# Reading the strand surface of YabP with a nanobody

The surface our nanobody covered was a patch of beta strands, with hydrophobic side chains in the middle and acidic ones around them. It belonged to YabP, a sporulation protein from Bacillota.

The target sequence: MEQKKTTGHSLTLCDREKLTLTGVTDVDAFNEEEITVITDFGELTVKGELLHVEALDLECGSMQITGKVTALFYTQHREGGGLFGRLFHG

The starting nanobody: QVQLVESGGGLVRTGGSLRLSCAASGSLSSSNIFKWYRQAPGLQREWIATILSSGLTSYASSVEGRFTGSRENEETVYLYLNNLEPEDTAVYYCEVTVGFGRLSYWGQGTQVTVSS

Computed backbone of the complex, before any changes:
């Protein structure tokens, strides 16, 4: 009931094989080894093996990923063109 | 109730190209995900491409650079097969997942045969 006003971002990882996300605003790139997700709190990079997107609803901001997850980390939004943009974007 | 139909398969020579289509018989929610798979005789089904609701697409390494997936609308996607090789010979299937992963539908497959 109490999620009508909440617009945050969360993730839940079960057994390092099922990752459920909320607060997703876009998917920047994805393949079996890496998925980059845009959230209200920065870009989330999911690294792993045999990663697959199983569900995505950008109106609700929900996403499900399966596969073996080996790393999760956030990076700041890219500031613009320049030598360092690619170094920080992952 | 919803049926997927693949089409566009056929016989083509090495180096040739084909366009596969996958179309749903009814309306789908806008939050669907299409995936393409293939299965050669005696082998397990292999994932080859995923097309997100946004149209963003990803590929298995075995076909990246040669195959291109695209979305026409909420009910229809394509798979362009270029620079085909004999090992690409398989039945190609599409799957659509709706209801945030709760329901999926599969097509019957379309045969692609690449002759040397």
């Amino acid at each position: 009931m109490e999620q009508k006003k909440t617009t945050g971002h969360s993730l839940t990882l079960c057994d390092r094989e099922k990752l459920t996300l909320t607060g997703v605003t876009d998917v920047d790139a994805f393949n079996e080894e890496e998925i980059t997700v845009i959230t209200d709190f920065g870009e989330l990079t999911v690294k792993g093996e045999l990663l697959h997107v199983e569900a995505l609803d950008l109106e609700c901001g929900s996403m499900q990923i399966t596969g073996k997850v080996t790393a999760l980390f956030y990076t700041q939004h890219r500031e613009g063109g320049g030598l360092f943009g690619r170094l920080f974007h992952g | 109730q919803v049926q997927l139909v693949e089409s566009g398969g056929g016989l083509v020579r090495t180096g040739g190209s084909l366009r596969l289509s996958c179309a749903a018989s009814g309306s789908l929610s806008s939050s669907n995900i299409f995936k393409w798979y293939r299965q050669a005789p005696g082998l397990q089904r292999e994932w080859i491409a995923t097309i997100l609701s946004s149209g963003l697409t990803s590929y298995a390494s075995s076909v990246e650079g040669r195959f291109t997936g695209s979305r026409e609308n909420e009910e229809t996607v394509y798979l362009y097969l270029n620079n085909l090789e004999p090992e690409d010979t398989a039945v190609y299937y599409c799957e659509v997942t709706v209801g945030f992963g709760r329901l999926s539908y599969w097509g019957q497959g379309t045969q692609v045969t690449v002759s040397s």

Every structure and outcome here was computed, and none was confirmed by experiment. Numbering runs sequentially along each chain, without an antibody scheme.

In the starting model, the binder's CDR2 lay over target V27, A29 and F30. CDR1 met target V53, E54, A55 and D57, while F100 in CDR3 rested on target A55, L56 and S62 through Q64. Framework W47 leaned against target E32 and H52. A script made each mutant from the best design so far, which we'll call the parent. All replacements were in the binder.

## 1. L56K

Introducing L56K was predicted to raise binding. The CDR2 leucine had rested against target V27, A29 and F30. Lysine instead formed a salt bridge with target D26 and a hydrogen bond to the backbone of target V27. A positive charge probably suited this acidic border, and the mutant became the parent.

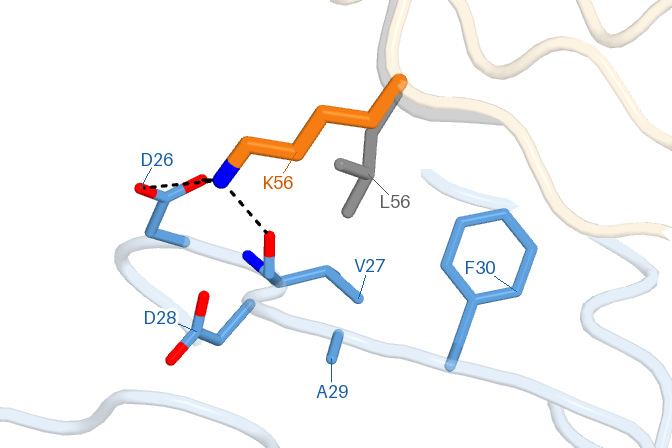
L56K beside target D26, V27, A29 and F30, with the old side chain gray, the new one orange and target residues blue. These views use one predicted model apiece and draw its polar contacts as dashes; the description keeps to bonds found in a majority of the models.

## 2. L52K, T57Y and F100N

Computed against the parent, L52K with T57Y and F100N was strongly negative for binding. In CDR2, L52 had covered target V27, F30, V53 and L56, while T57 only grazed target F30. The mutant could not be placed reliably, so its contacts were unknown. Making both L52 and F100 polar plausibly removed important hydrophobic packing, though no replacement could be blamed individually.

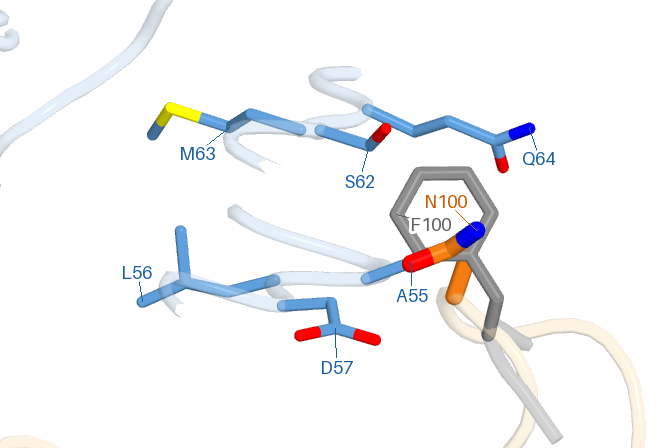
F100N laid onto the parent's pose, near target A55, L56 and S62 through Q64.

## 3. I33R

I33R was flagged for a large predicted loss of affinity. This CDR1 isoleucine had sat on target V53 and A55, and with arginine no trustworthy arrangement emerged. Despite the nearby target E54, a long, charged side chain apparently fitted this small nonpolar spot poorly.

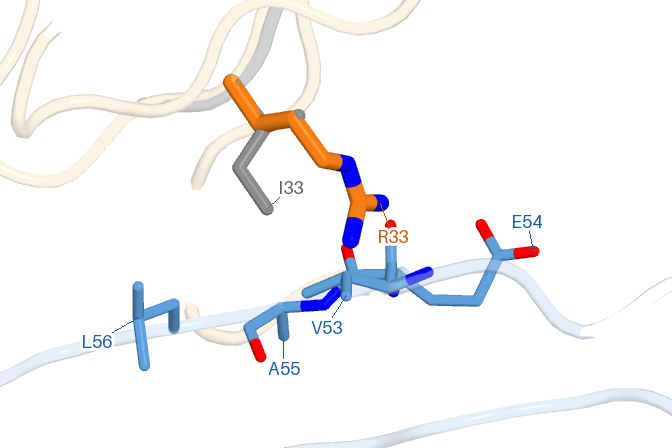
I33R laid onto the parent's pose, beside target V53, E54 and A55.

## 4. T50V, K56R and S58M

With T50V, K56R and S58M applied, binding was expected to go down sharply. In the parent's CDR2, T50 and S58 both touched target F30, and S58 hydrogen-bonded to its backbone. The mutant kept a positive charge at position 56 but gave up both hydroxyls. Its placement was too uncertain to tell which change mattered.

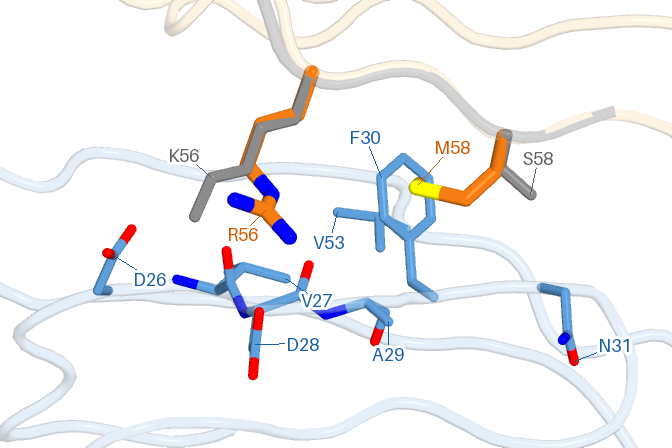
K56R and S58M laid onto the parent's pose, along target D26 through N31.

## 5. S31V, T57S and F100Y

Introducing S31V, T57S and F100Y was predicted to lower binding greatly. Binder position 31 still met target D57, and position 57 still brushed target F30. Y100 kept target A55 and S62 but no longer packed against L56, D57, M63 or Q64. New backbone hydrogen bonds, linking Y100 to target Q64 and binder S53 to target L56, evidently did not compensate.

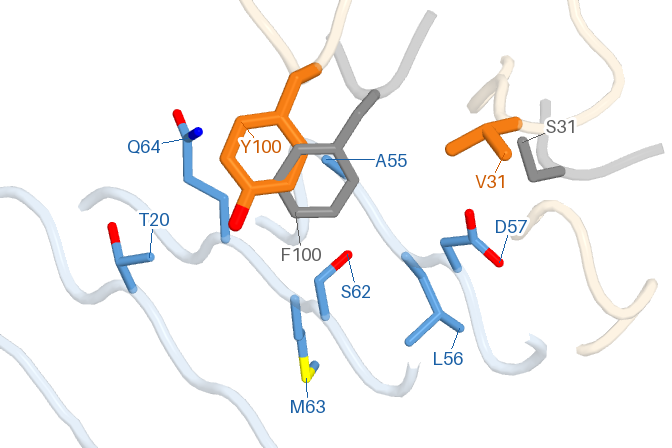
F100Y and S31V near target A55 through D57 and S62 through Q64.

## 6. I33T, K35Y and S53I

Set against the parent, I33T, K35Y and S53I gave a strongly negative computed outcome. K35 in CDR1 had made a salt bridge with target E54 and a hydrogen bond to the backbone of target V53, whereas S53 in CDR2 hardly reached target L56. No dependable complex was found. Losing the lysine's charge and shrinking the hydrophobic side chain at position 33 were both plausible causes.

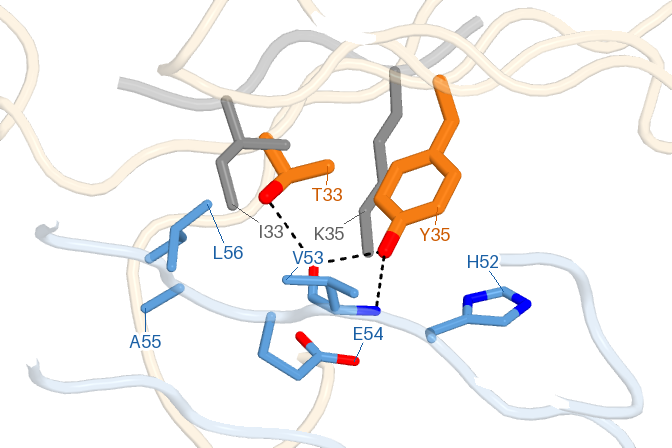
I33T and K35Y with target V53, E54 and A55.

## 7. F100Y

F100Y alone drew a flag for possible affinity loss in the prediction. As in mutant 5, the ring's packing narrowed to target A55 and S62. Tyrosine differs only by a hydroxyl, which may have shifted the ring from its seat. The drop was milder than in mutant 5, suggesting that S31V, T57S or both had added to that loss.

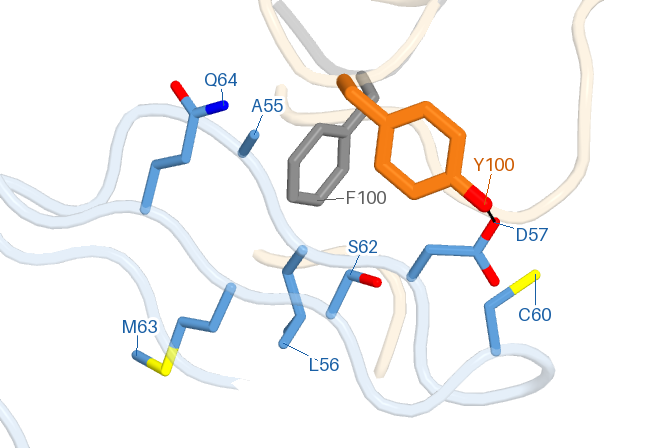
F100Y among target A55, L56, D57, S62, M63 and Q64.

## 8. S31Y

If S31Y was applied, modelled binding fell steeply. Tyrosine touched target D57 just as the CDR1 serine had, but binder F100 lost its contact with target Q64. The larger residue may have disturbed neighbouring packing, although so small a contact change did not fully explain the fall.

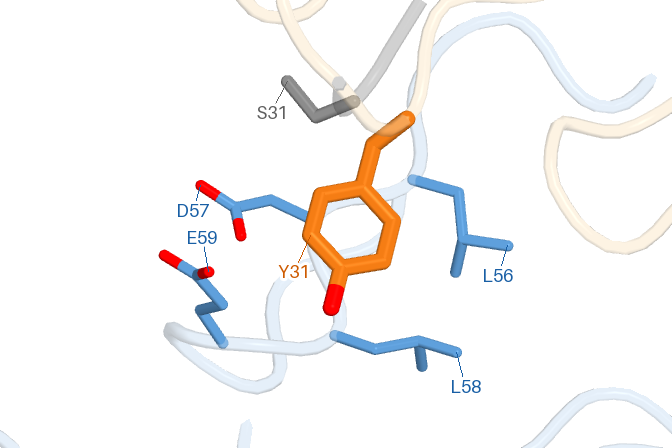
S31Y beside target L56 through E59.

## 9. S31A, I33F and F100I

Introducing S31A, I33F and F100I lowered predicted binding by a wide margin. A31 stayed on target D57, and F33 added target E54 to the isoleucine's contacts. However, I100 reached only target D57 and C60, and binder L52 lost target V53. The hydrophobic centre seemed less well covered, even though every new residue was nonpolar.

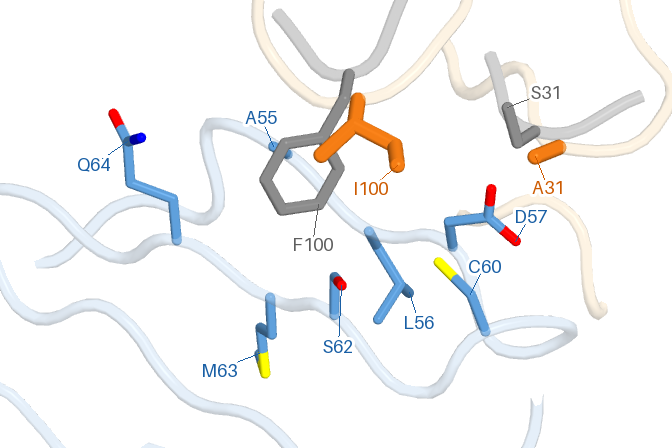
F100I and S31A near target A55, L56, D57 and C60.

## 10. T50Y, K56I and F100A

The computed comparison of T50Y, K56I and F100A with the parent was heavily negative for binding. There was no reliable pose to inspect. Chemically, isoleucine could not keep the salt bridge to target D26, alanine lacked the ring that had spanned target A55 and M63, and tyrosine might have crowded target F30.

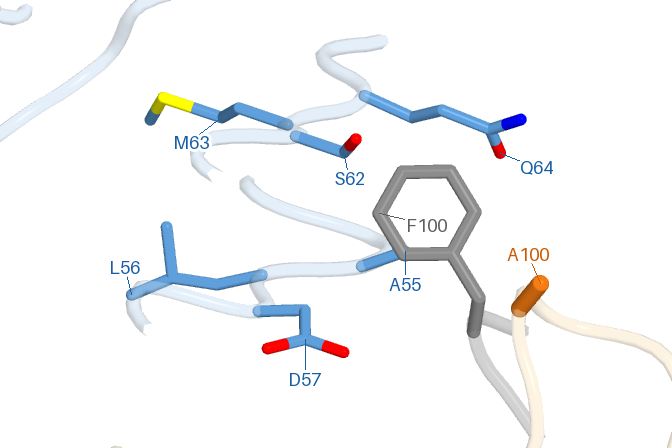
F100A laid onto the parent's pose, facing target A55, L56 and S62 through Q64.

## 11. T50H, S53A and T97L

The flag on T50H, S53A and T97L was a large predicted affinity loss. H50 kept target F30, added H52 and V53, and hydrogen-bonded to the V53 backbone. Meanwhile, binder A53 had no stable contact, L97 in CDR3 only skimmed target V53 and E54, and F100 lost target L56. Extra contacts at one position had not made a better interface.

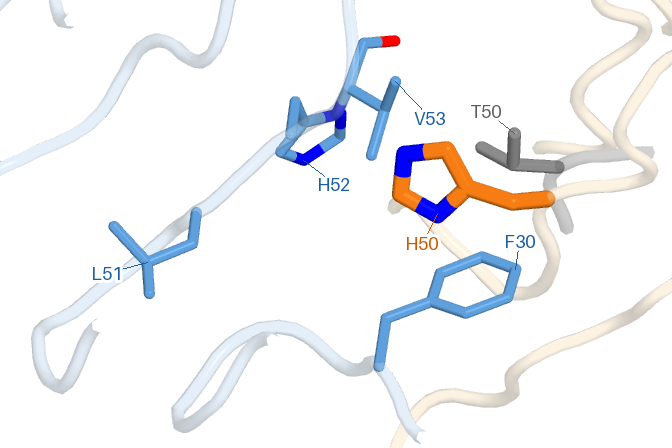
T50H with target F30, H52 and V53.

## 12. I33L, T57V and S58G

With I33L, T57V and S58G applied, binding was expected to go up. L33 preserved the packing on target V53 and A55, and V57 remained marginal. G58 gave up serine's hydrogen bond and only grazed target F30, while binder K56 switched its salt bridge from target D26 to D28. Glycine may have let CDR2 settle differently, but no replacement was tested alone. All three passed into the new parent.

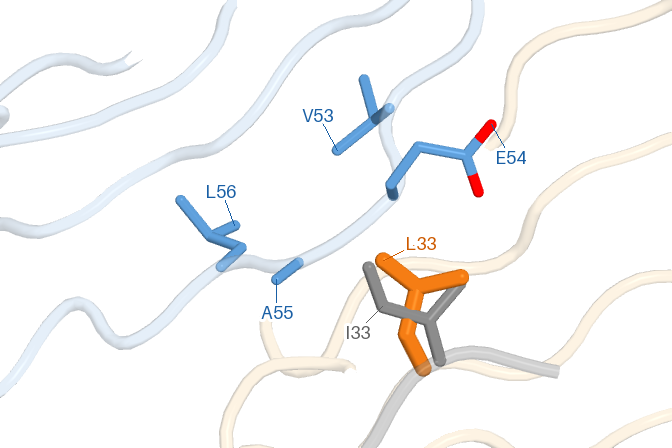
I33L against target V53 through L56.

## 13. S30N

Introducing S30N was predicted to leave binding about the same. Serine and asparagine alike scarcely reached target E59, suggesting that this CDR1 position was peripheral. Binder L33 gained a contact with target E54 and K56 a salt bridge with target D26, without clear benefit. The parent was retained.

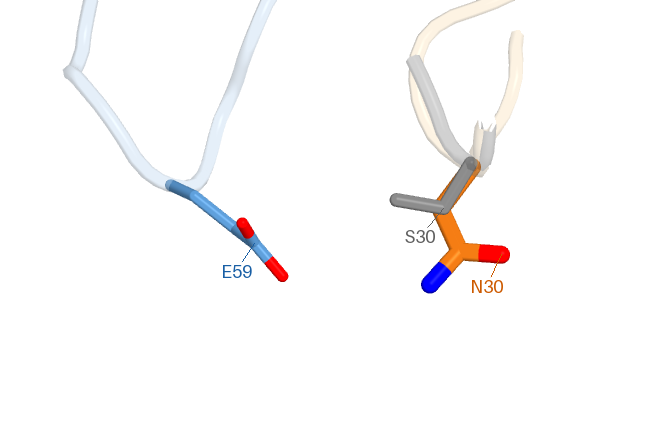
S30N near target E59.

## 14. L52S

Computed against the parent, L52S was strongly negative for binding. Leucine had spanned target V27, F30, V53 and L56, whereas serine only brushed V27 and L56. Binder K56 also lost its salt bridge to target D28. Hydrogen bonds appeared from binder S30 to target E59 and from binder S54 to target D26, but apparently could not replace the central hydrophobic packing.

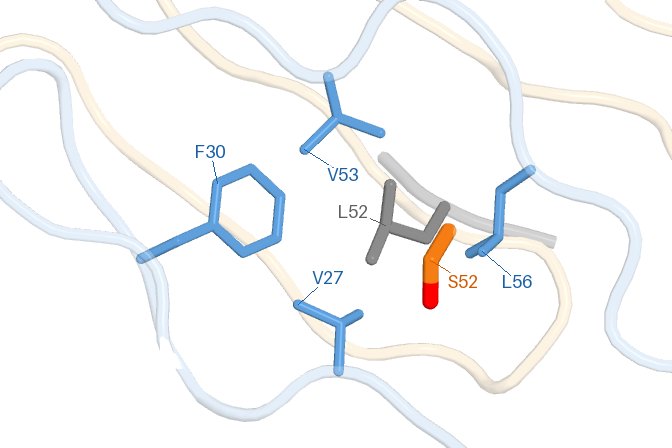
L52S among target V27, F30, V53 and L56.

## 15. S30H, T50F and V57L

S30H, T50F and V57L were flagged for a steep loss of predicted affinity, and the mutant found no convincing placement. Of the old residues, only T50 had made substantial contact, with target F30. That made T50F a reasonable suspect, without isolating it.

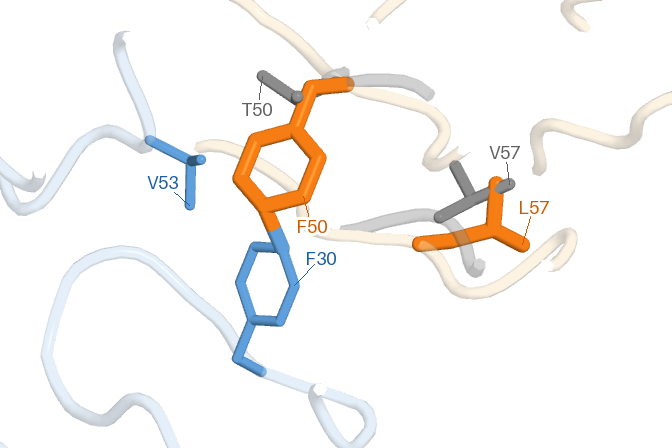
T50F and V57L laid onto the parent's pose, near target F30 and V53.

## 16. S31H, S53W and F100G

If S31H, S53W and F100G were applied, modelled binding went far down. H31 extended from target D57 to L58 and E59, but W53 found no steady partner. G100, lacking a side chain, hardly met target A55 and Q64. Losing the aromatic ring probably contributed, and the parent stood.

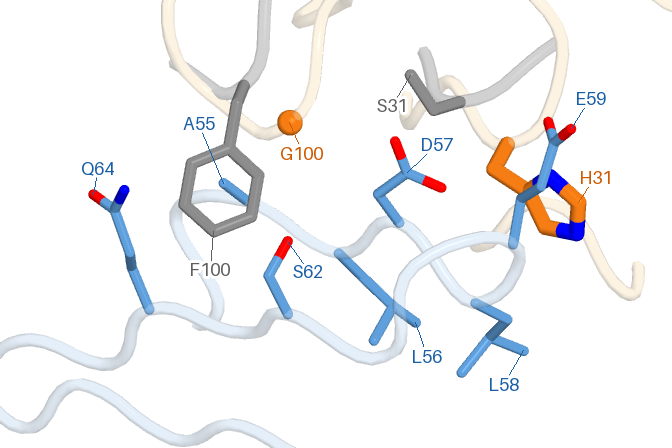
F100G and S31H with target A55 through E59, S62 and Q64.

## What YabP asked of a binder

The best design was mutant 12, carrying I33L, L56K, T57V and S58G. Its predicted binding was far better than the start's, and its interface was modelled with confidence.

The final sequence: QVQLVESGGGLVRTGGSLRLSCAASGSLSSSNLFKWYRQAPGLQREWIATILSSGKVGYASSVEGRFTGSRENEETVYLYLNNLEPEDTAVYYCEVTVGFGRLSYWGQGTQVTVSS

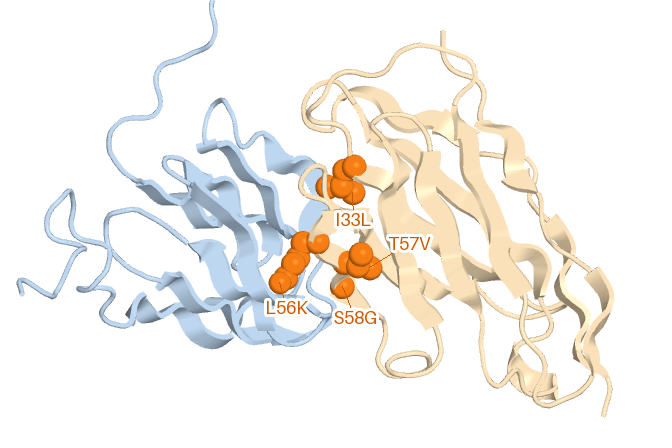
The final complex, with the target pale blue, the binder pale orange and the side chains that differ from the start as orange spheres.

The predictions favored a closely fitted hydrophobic centre. That meant binder L52 over target V27, F30, V53 and L56, leucine or isoleucine at position 33 over target V53 and A55, and F100 across target A55, L56 and S62 through Q64. Single replacements argued against serine at 52, arginine at 33 and even tyrosine at 100.

Around that centre, they favored lysines facing acids: binder K56 by target D26 or D28 and, on less direct evidence, K35 by target E54. Binder W47 stayed in contact but was never varied. Small hydroxyl-bearing residues fared best at binder positions 31 and 50, although position 50 was only changed alongside others. The models advised against adding bulk at those two sites, and against trading central packing for hydrogen bonds at the rim.